The surface that this binder covers is a helical patch on AMED_5909 family protein from Amycolatopsis, where aromatic and aliphatic side chains lie among charged ones. The binder is a nanobody (VHH) that meets the patch with its three CDR loops and part of its framework.

Target sequence: MNTKTEPQTLRAAHDTASGRRPAPDANLSAWLAFHQSNARMYRTVADVDRGHHHEALYWVGYETRKAGEVSARIEAEKAKHN

Starting nanobody: EVQLLESGGGLVQPGGSLRLSCAASGFTFSSSYMYWVRQAPGKGPEWVSTISGSGGSTYYADSVKGRFTISRDNSKNTLYLQMNSLRAEDTAVYYCAKIEFKNGGELFIYRGQGTLVTVSS

Residues are numbered sequentially along each chain, without an antibody numbering scheme. All structures and outcomes here are computed predictions, and none has been confirmed by experiment. Each design mutates the current lead, meaning the best nanobody so far, which is initially the starting sequence.

## Design 1

Problem: Binder Y33 (CDR1) and Y59 (CDR2) rest against target H54, and binder Y35 (CDR1) touches target H54 and Y58. In CDR3, L107 contacts target V60 and makes a backbone hydrogen bond to target T64. What do Y33Q, Y35S, Y59L and L107F do together?

Solution: The predicted effect is negative, and the mutations are dropped. No reliable binding geometry emerges. Removing three rings from around target H54 may be responsible, but no single mutation can be blamed.

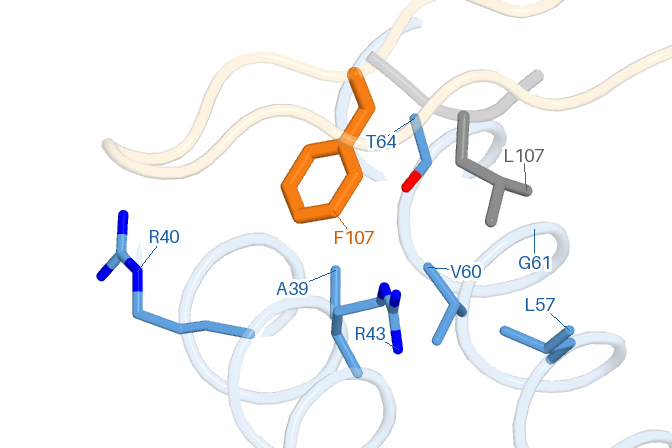
L107F is shown with the old side chain in gray, the new one in orange, and target residues including L57, V60 and T64 in blue. The close-ups each come from a single predicted structure, whose polar contacts are dashed; a bond that most other predictions lack is treated as absent in the text.

## Design 2

Problem: In CDR3, I99 touches target L57 and Y58, and I109 lies against target Y58, G61 and R65. Binder K102 and G105 make no lasting contact. How does the combination I99F, K102R, G105A and I109P fare?

Solution: It comes out behind in the prediction, with the nanobody's placement uncertain. Extra bulk at 99 or a constrained backbone at 109 could disturb the loop.

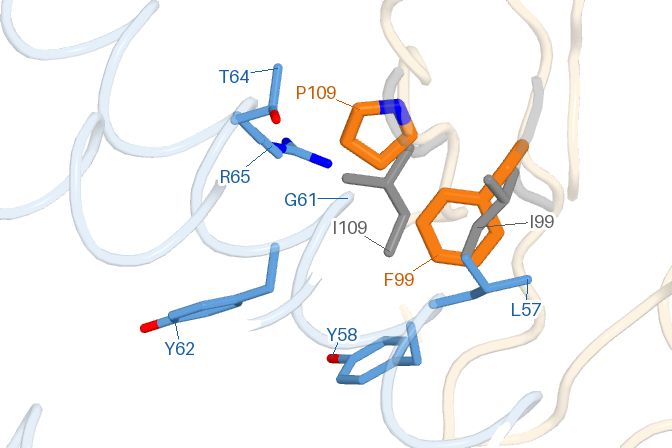
I109P and I99F appear with target L57, Y58, G61 and R65.

## Design 3

Problem: The ring of binder Y33 leans on target H54. What follows from Y33R alone?

Solution: The modelled interaction gets weaker, so Y33 stays. The new contacts cannot be assigned, but a flexible, positive side chain is plausibly a poorer partner for histidine than an aromatic ring.

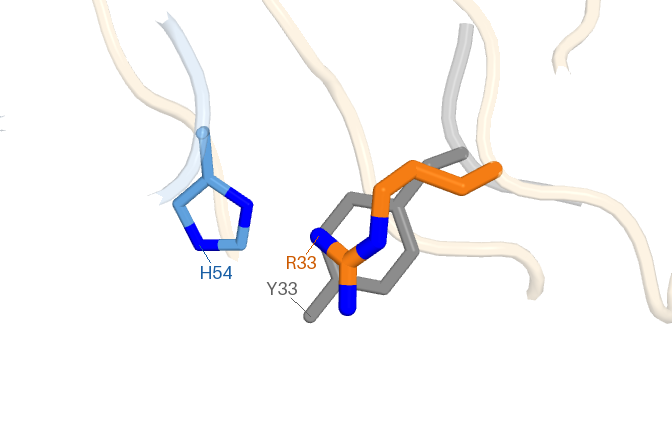
Y33R is drawn beside target H54.

## Design 4

Problem: Binder I109 offers a nonpolar surface to target Y58, G61 and R65. What is the effect of I109R?

Solution: It is predicted to impair binding and is not kept. The model settles on no clear arrangement, though repulsion between the new arginine and target R65 is a reasonable guess.

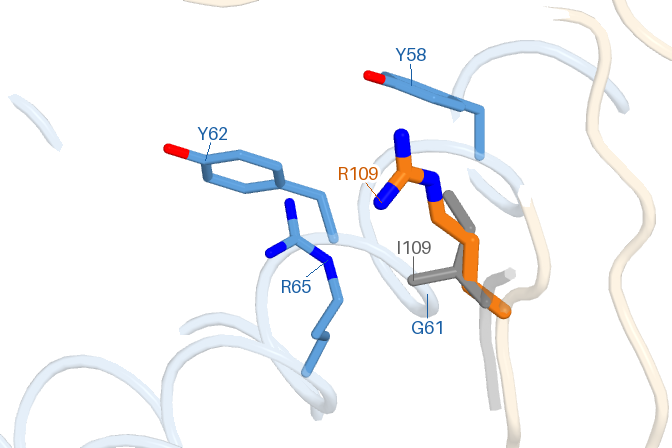
I109R is shown with target Y58, G61, Y62 and R65.

## Design 5

Problem: Binder Y33, Y35 and T50 (CDR2) all touch target H54. Binder Y35 also reaches target Y58, while binder I99 meets target L57 and Y58. What happens with Y33I, Y35Q, T50N and I99V?

Solution: The modelled interface deteriorates, leaving the current lead in place. There is no dependable structure to inspect, but smaller side chains at 33, 35 and 99 may cover the helix less well.

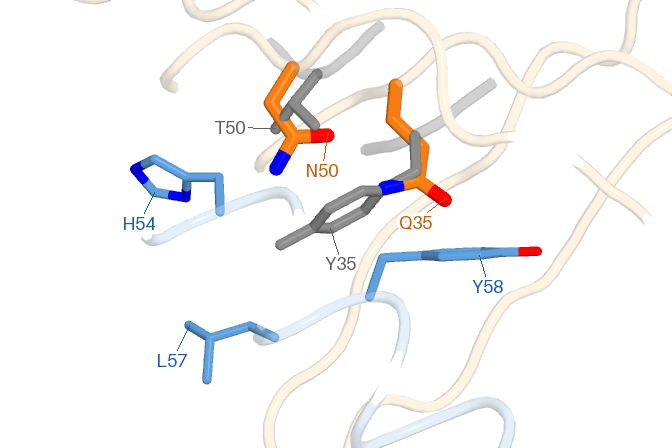
Y35Q and T50N appear with target H54, L57 and Y58.

## Design 6

Problem: Binder T50 is a small polar residue next to target H54. How does T50Y, which adds a large ring, compare?

Solution: Tyrosine comes out behind in the prediction, and threonine remains. Its contacts are uncertain, but it may be too long for the space beside the histidine.

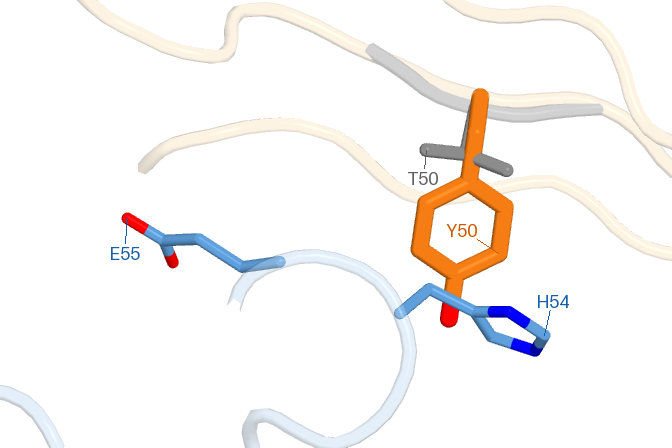
T50Y, overlaid on the earlier design's pose, is shown with target H54 and E55.

## Design 7

Problem: Binder Y35 and Y59 border target H54, binder Y35 and I99 share target Y58, and binder L107 contacts target V60 and T64. What results from Y35L, Y59S, I99Y and L107Q?

Solution: This set is predicted to impair binding and is discarded. The nanobody finds no convincing position. Lost aromatic and nonpolar packing could contribute, although the four effects cannot be separated.

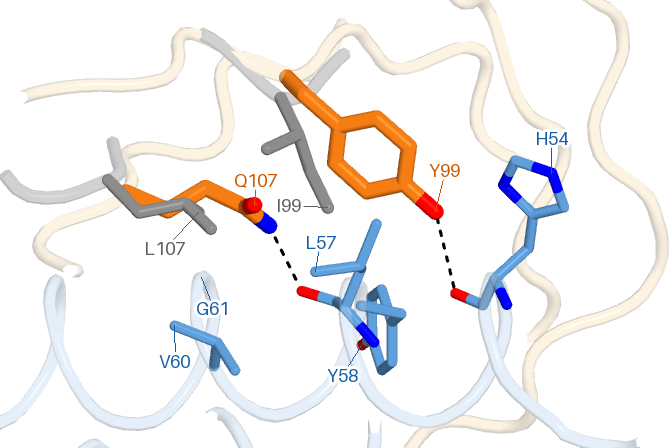
L107Q and I99Y are drawn with target H54, L57, Y58 and V60.

## Design 8

Problem: T50Q exchanges the binder's short threonine, which touches target H54, for a longer, flexible amide. Which way does the prediction move?

Solution: The modelled interaction gets weaker, and T50 is retained. With the geometry unresolved, no contact explains the result. Polarity alone appears insufficient here.

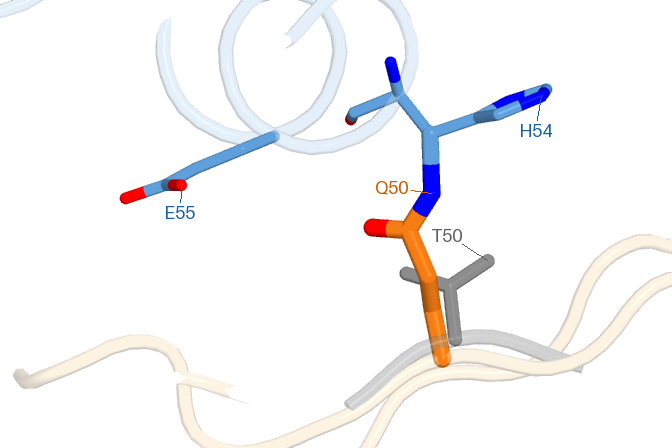
T50Q appears beside target H54 and E55.

## Design 9

Problem: Binder Y35 spans target H54 and Y58. What does Y35Q do by itself?

Solution: Its predicted effect is negative, so the tyrosine stays. The complex is too uncertain to reveal contacts, but glutamine probably cannot replace a broad, flat surface lying against two target rings.

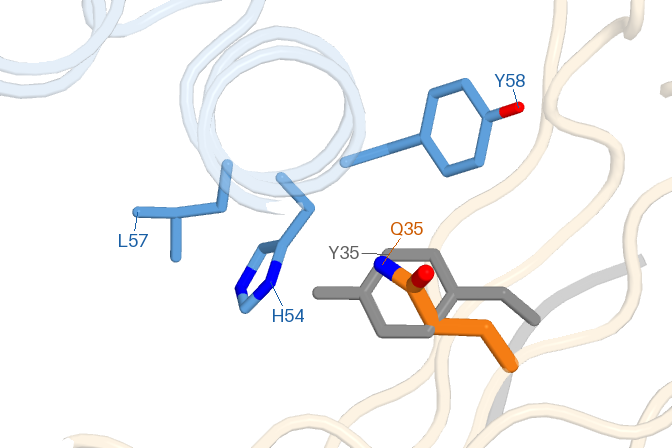
Y35Q is shown with target H54, L57 and Y58.

## Design 10

Problem: Binder I109 sits against target Y58, G61 and R65. How does I109P fare without accompanying mutations?

Solution: The modelled interface deteriorates, and proline is set aside. No trustworthy placement results. Proline restricts the backbone and removes its amide hydrogen, either of which might hinder CDR3 from lying along the helix.

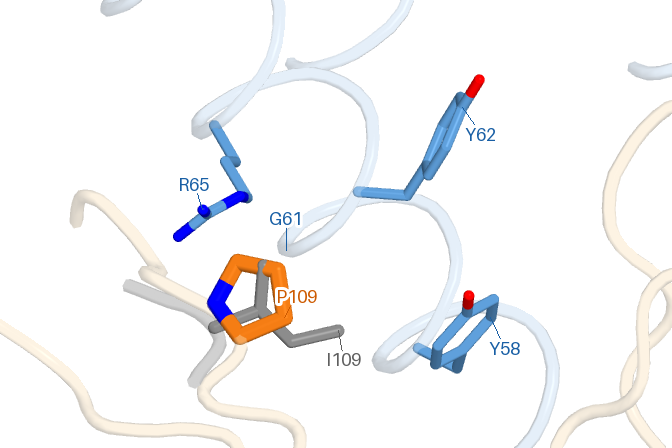
I109P is drawn with target Y58, G61, Y62 and R65.

## Design 11

Problem: Binder Y35 touches target H54 and Y58, binder Y59 touches target H54, and binder L107 meets target V60 and T64. Y110 in CDR3 has no consistent partner. What comes of Y35R, Y59S, L107S and Y110S?

Solution: The design comes out behind in the prediction, so the starting nanobody is still the current lead. How the variant docks is unclear, but replacing four large aromatic or aliphatic residues likely sacrifices packing.

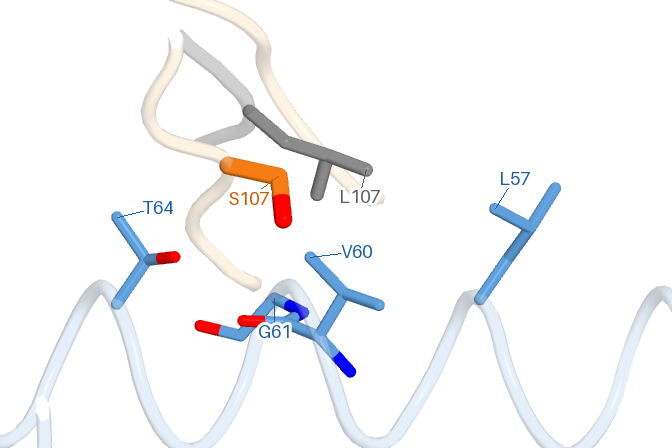
L107S, overlaid on the earlier design's pose, appears with target L57, V60, G61 and T64.

## Design 12

Problem: I109E puts a negative charge where the binder's isoleucine touches target Y58, G61 and R65. What is the outcome?

Solution: The modelled interaction gets much stronger, and this design becomes the current lead. E109 forms a salt bridge with target R65, a hydrogen bond to target Y58 and a backbone-to-backbone hydrogen bond with target G61, while lying against target Y58, G61 and Y62.

Elsewhere, binder Y35 gains a hydrogen bond to the backbone of target H54, binder F108 meets target R65, and binder T50 loses its packing against target H54. Glutamate probably succeeds because its carbon stem preserves packing while its carboxylate satisfies polar groups that isoleucine cannot.

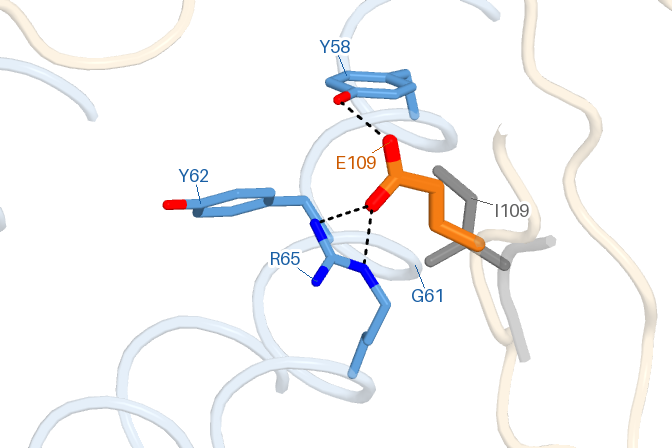
I109E is shown with target Y58, G61, Y62 and R65.

## Design 13

Problem: Binder Y33 now both touches and hydrogen-bonds to target H54, which binder T50 only grazes. Binder L107 contacts target L57, V60 and T64, and F108 in CDR3 rests on target R65. What do Y33F, T50L, L107R and F108L do?

Solution: The predicted effect is strongly negative, and none is kept. The complex loses its well-defined arrangement. The missing hydroxyl at 33 and a charge at 107 beside nonpolar target residues are possible causes, neither tested alone.

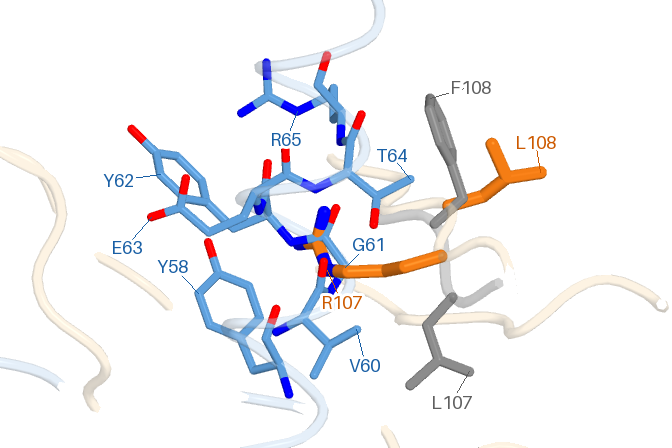
L107R and F108L, overlaid on the earlier design's pose, are drawn with target residues including V60, T64 and R65.

## Design 14

Problem: The ring of binder F108 lies against target R65. What happens when F108A trims it to a methyl group?

Solution: The mutation is predicted to impair binding, so the current lead keeps F108. Alanine merely brushes target G61, suggesting that the ring's contact with the arginine is useful in this setting.

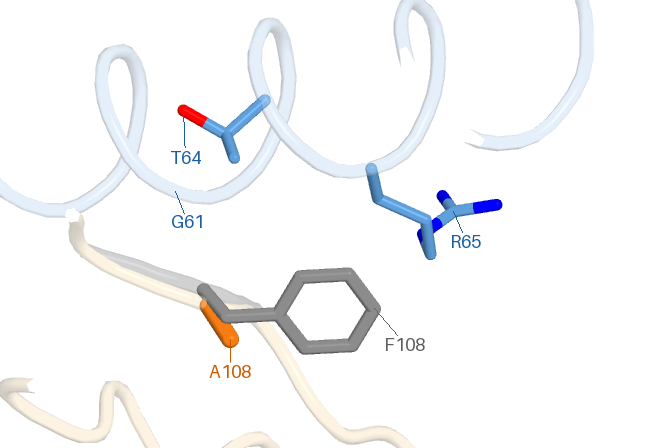
F108A appears with target G61, T64 and R65.

## Design 15

Problem: Binder T50 makes only glancing contact with target H54. How does T50H compare?

Solution: The modelled interface improves, and H50 joins E109 in the current lead. Histidine fits against target H54 and E55, although binder Y59 loses contact with target H54. Its compact polar ring may suit the space better than tyrosine or glutamine, but those were tried before I109E, so the comparison is imperfect.

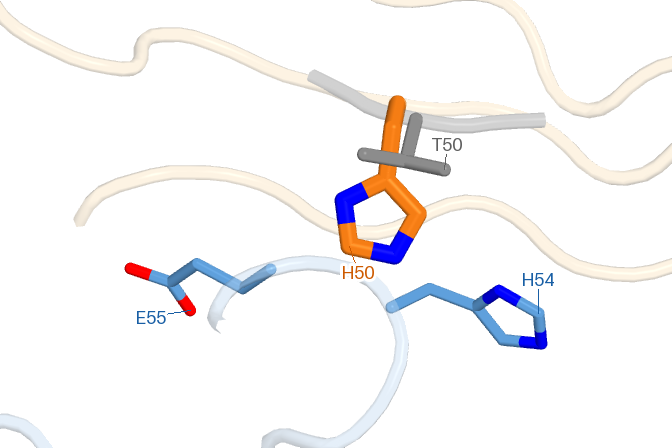
T50H is drawn beside target H54 and E55.

## Design 16

Problem: Binder H50 touches target H54 and E55, binder I99 touches target Y58, and binder E109 bonds with target Y58, G61 and R65. G104 in CDR3 has no stable contact. What follows from H50T, I99F, G104P and E109P?

Solution: The design comes out far behind in the prediction and is dropped. Its binding geometry is undetermined. It undoes both earlier gains, which probably matters, though the mutations at 99 and 104 may add to the loss.

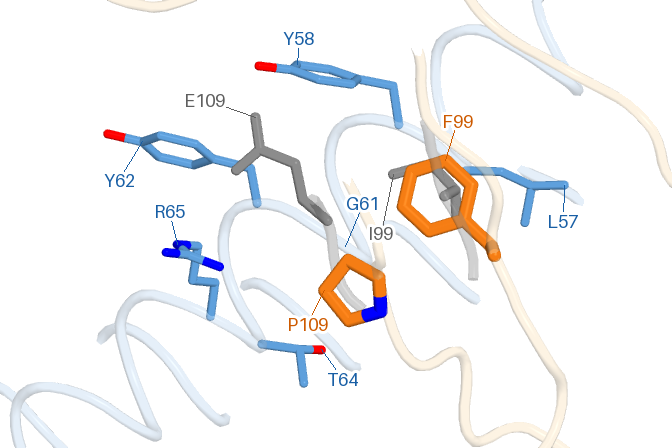
E109P and I99F are shown with target L57, Y58, G61 and R65.

## Design 17

Problem: Binder E109 pairs with target R65 and hydrogen-bonds to target Y58 and G61. With H50 present, what does the reversal E109I do?

Solution: The modelled interaction gets much weaker, so E109 stays. Isoleucine still touches those target residues but makes none of the polar bonds. Binder F101 (CDR3) gains contact with target L57, yet binder I99 and F108 lose their packing, and binder L107 loses its hydrogen bond to target T64. Glutamate thus appears to anchor the surrounding loop.

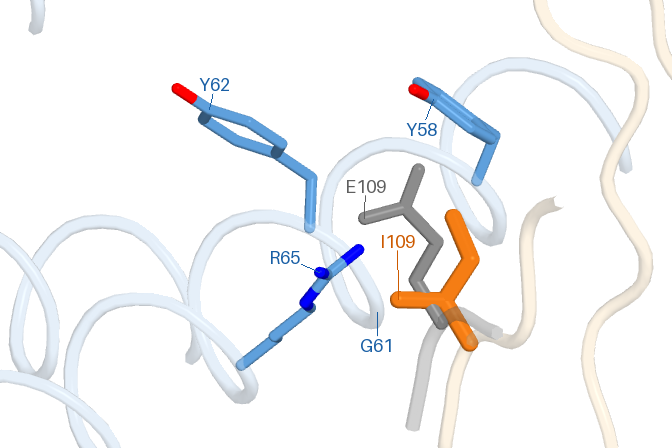
E109I appears with target Y58, G61, Y62 and R65.

## Design 18

Problem: Binder Y35 lies against target H54 and Y58 and hydrogen-bonds to the histidine's backbone. What is the effect of Y35T?

Solution: The modelled interface deteriorates sharply, and Y35 is retained. Threonine reaches only target Y58, and binder Y33 loses its hydrogen bond to target H54. A gained contact between framework W47 and target Y58 does not compensate. Threonine is probably too short to bridge the two target residues.

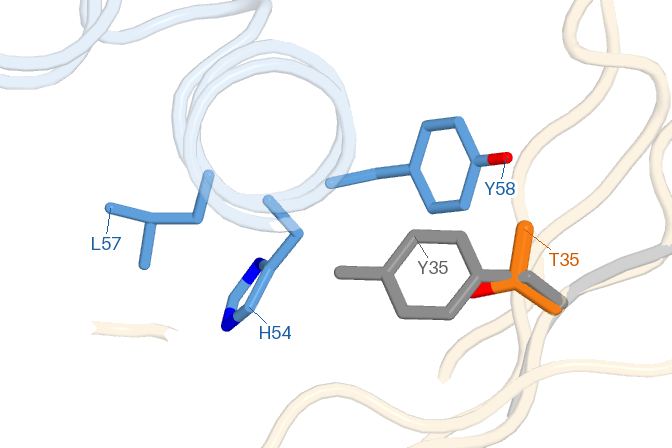
Y35T is drawn with target H54, L57 and Y58.

## Design 19

Problem: In CDR3, I99 touches target Y58, F101 skims target L57, G104 has no regular partner, and F108 rests on target R65. How do I99L, F101E, G104N and F108A fare together?

Solution: They are predicted to improve binding, and all four enter the current lead. L99 meets both target L57 and Y58, A108 touches target T64, and binder E101 and N104 make no persistent contact. Binder L107 loses contact with target V60, as does binder E109 with target Y62.

Leucine's shape may fit the helix better, but no design isolates it. Since F108A alone has a negative predicted effect, its companions seem to offset or alter that cost.

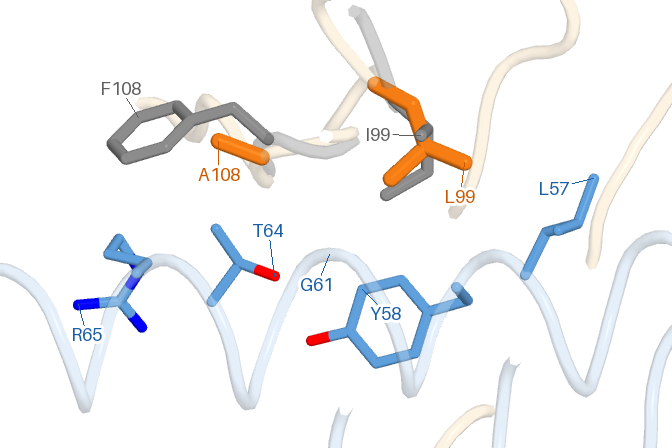
I99L and F108A are shown with target L57, Y58, T64 and R65.

## What the predictions favor

Design 19 is the best overall. It carries T50H, I99L, F101E, G104N, F108A and I109E, and comes out far ahead of the starting nanobody in the prediction, with a confidently modelled interface.

Final nanobody: EVQLLESGGGLVQPGGSLRLSCAASGFTFSSSYMYWVRQAPGKGPEWVSHISGSGGSTYYADSVKGRFTISRDNSKNTLYLQMNSLRAEDTAVYYCAKLEEKNNGELAEYRGQGTLVTVSS

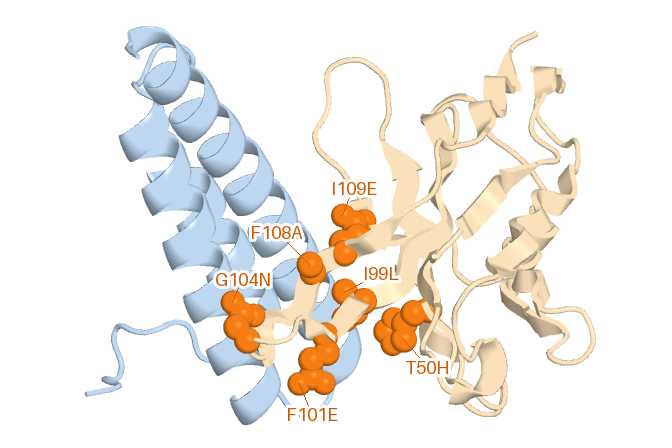
The whole final complex shows the target in pale blue and the binder in pale orange, with side chains that differ from the start as orange spheres.

The predictions favor a binder that holds both ends of the helical patch. At one end, glutamate at binder position 109 complements target R65 and hydrogen-bonds to target Y58 and G61. At the other, tyrosines at binder positions 33 and 35 give target H54 both ring packing and hydrogen bonds, and histidine at binder position 50 extends the contact to target E55.

Between them, the best design places leucines at binder positions 99 and 107 against target L57, with the backbone of 107 bonded to target T64. Framework V37, P45 and W47 cover the target's aromatic Y58, W59 and Y62, though no mutation tests them.

The predictions disfavor isoleucine, arginine or proline at binder position 109, arginine at 33, glutamine or threonine at 35, and alanine at 108 as a lone change. Tyrosine and glutamine at 50 are also disfavored, at least in the starting nanobody, as is every tested combination that replaces binder Y33 or Y35.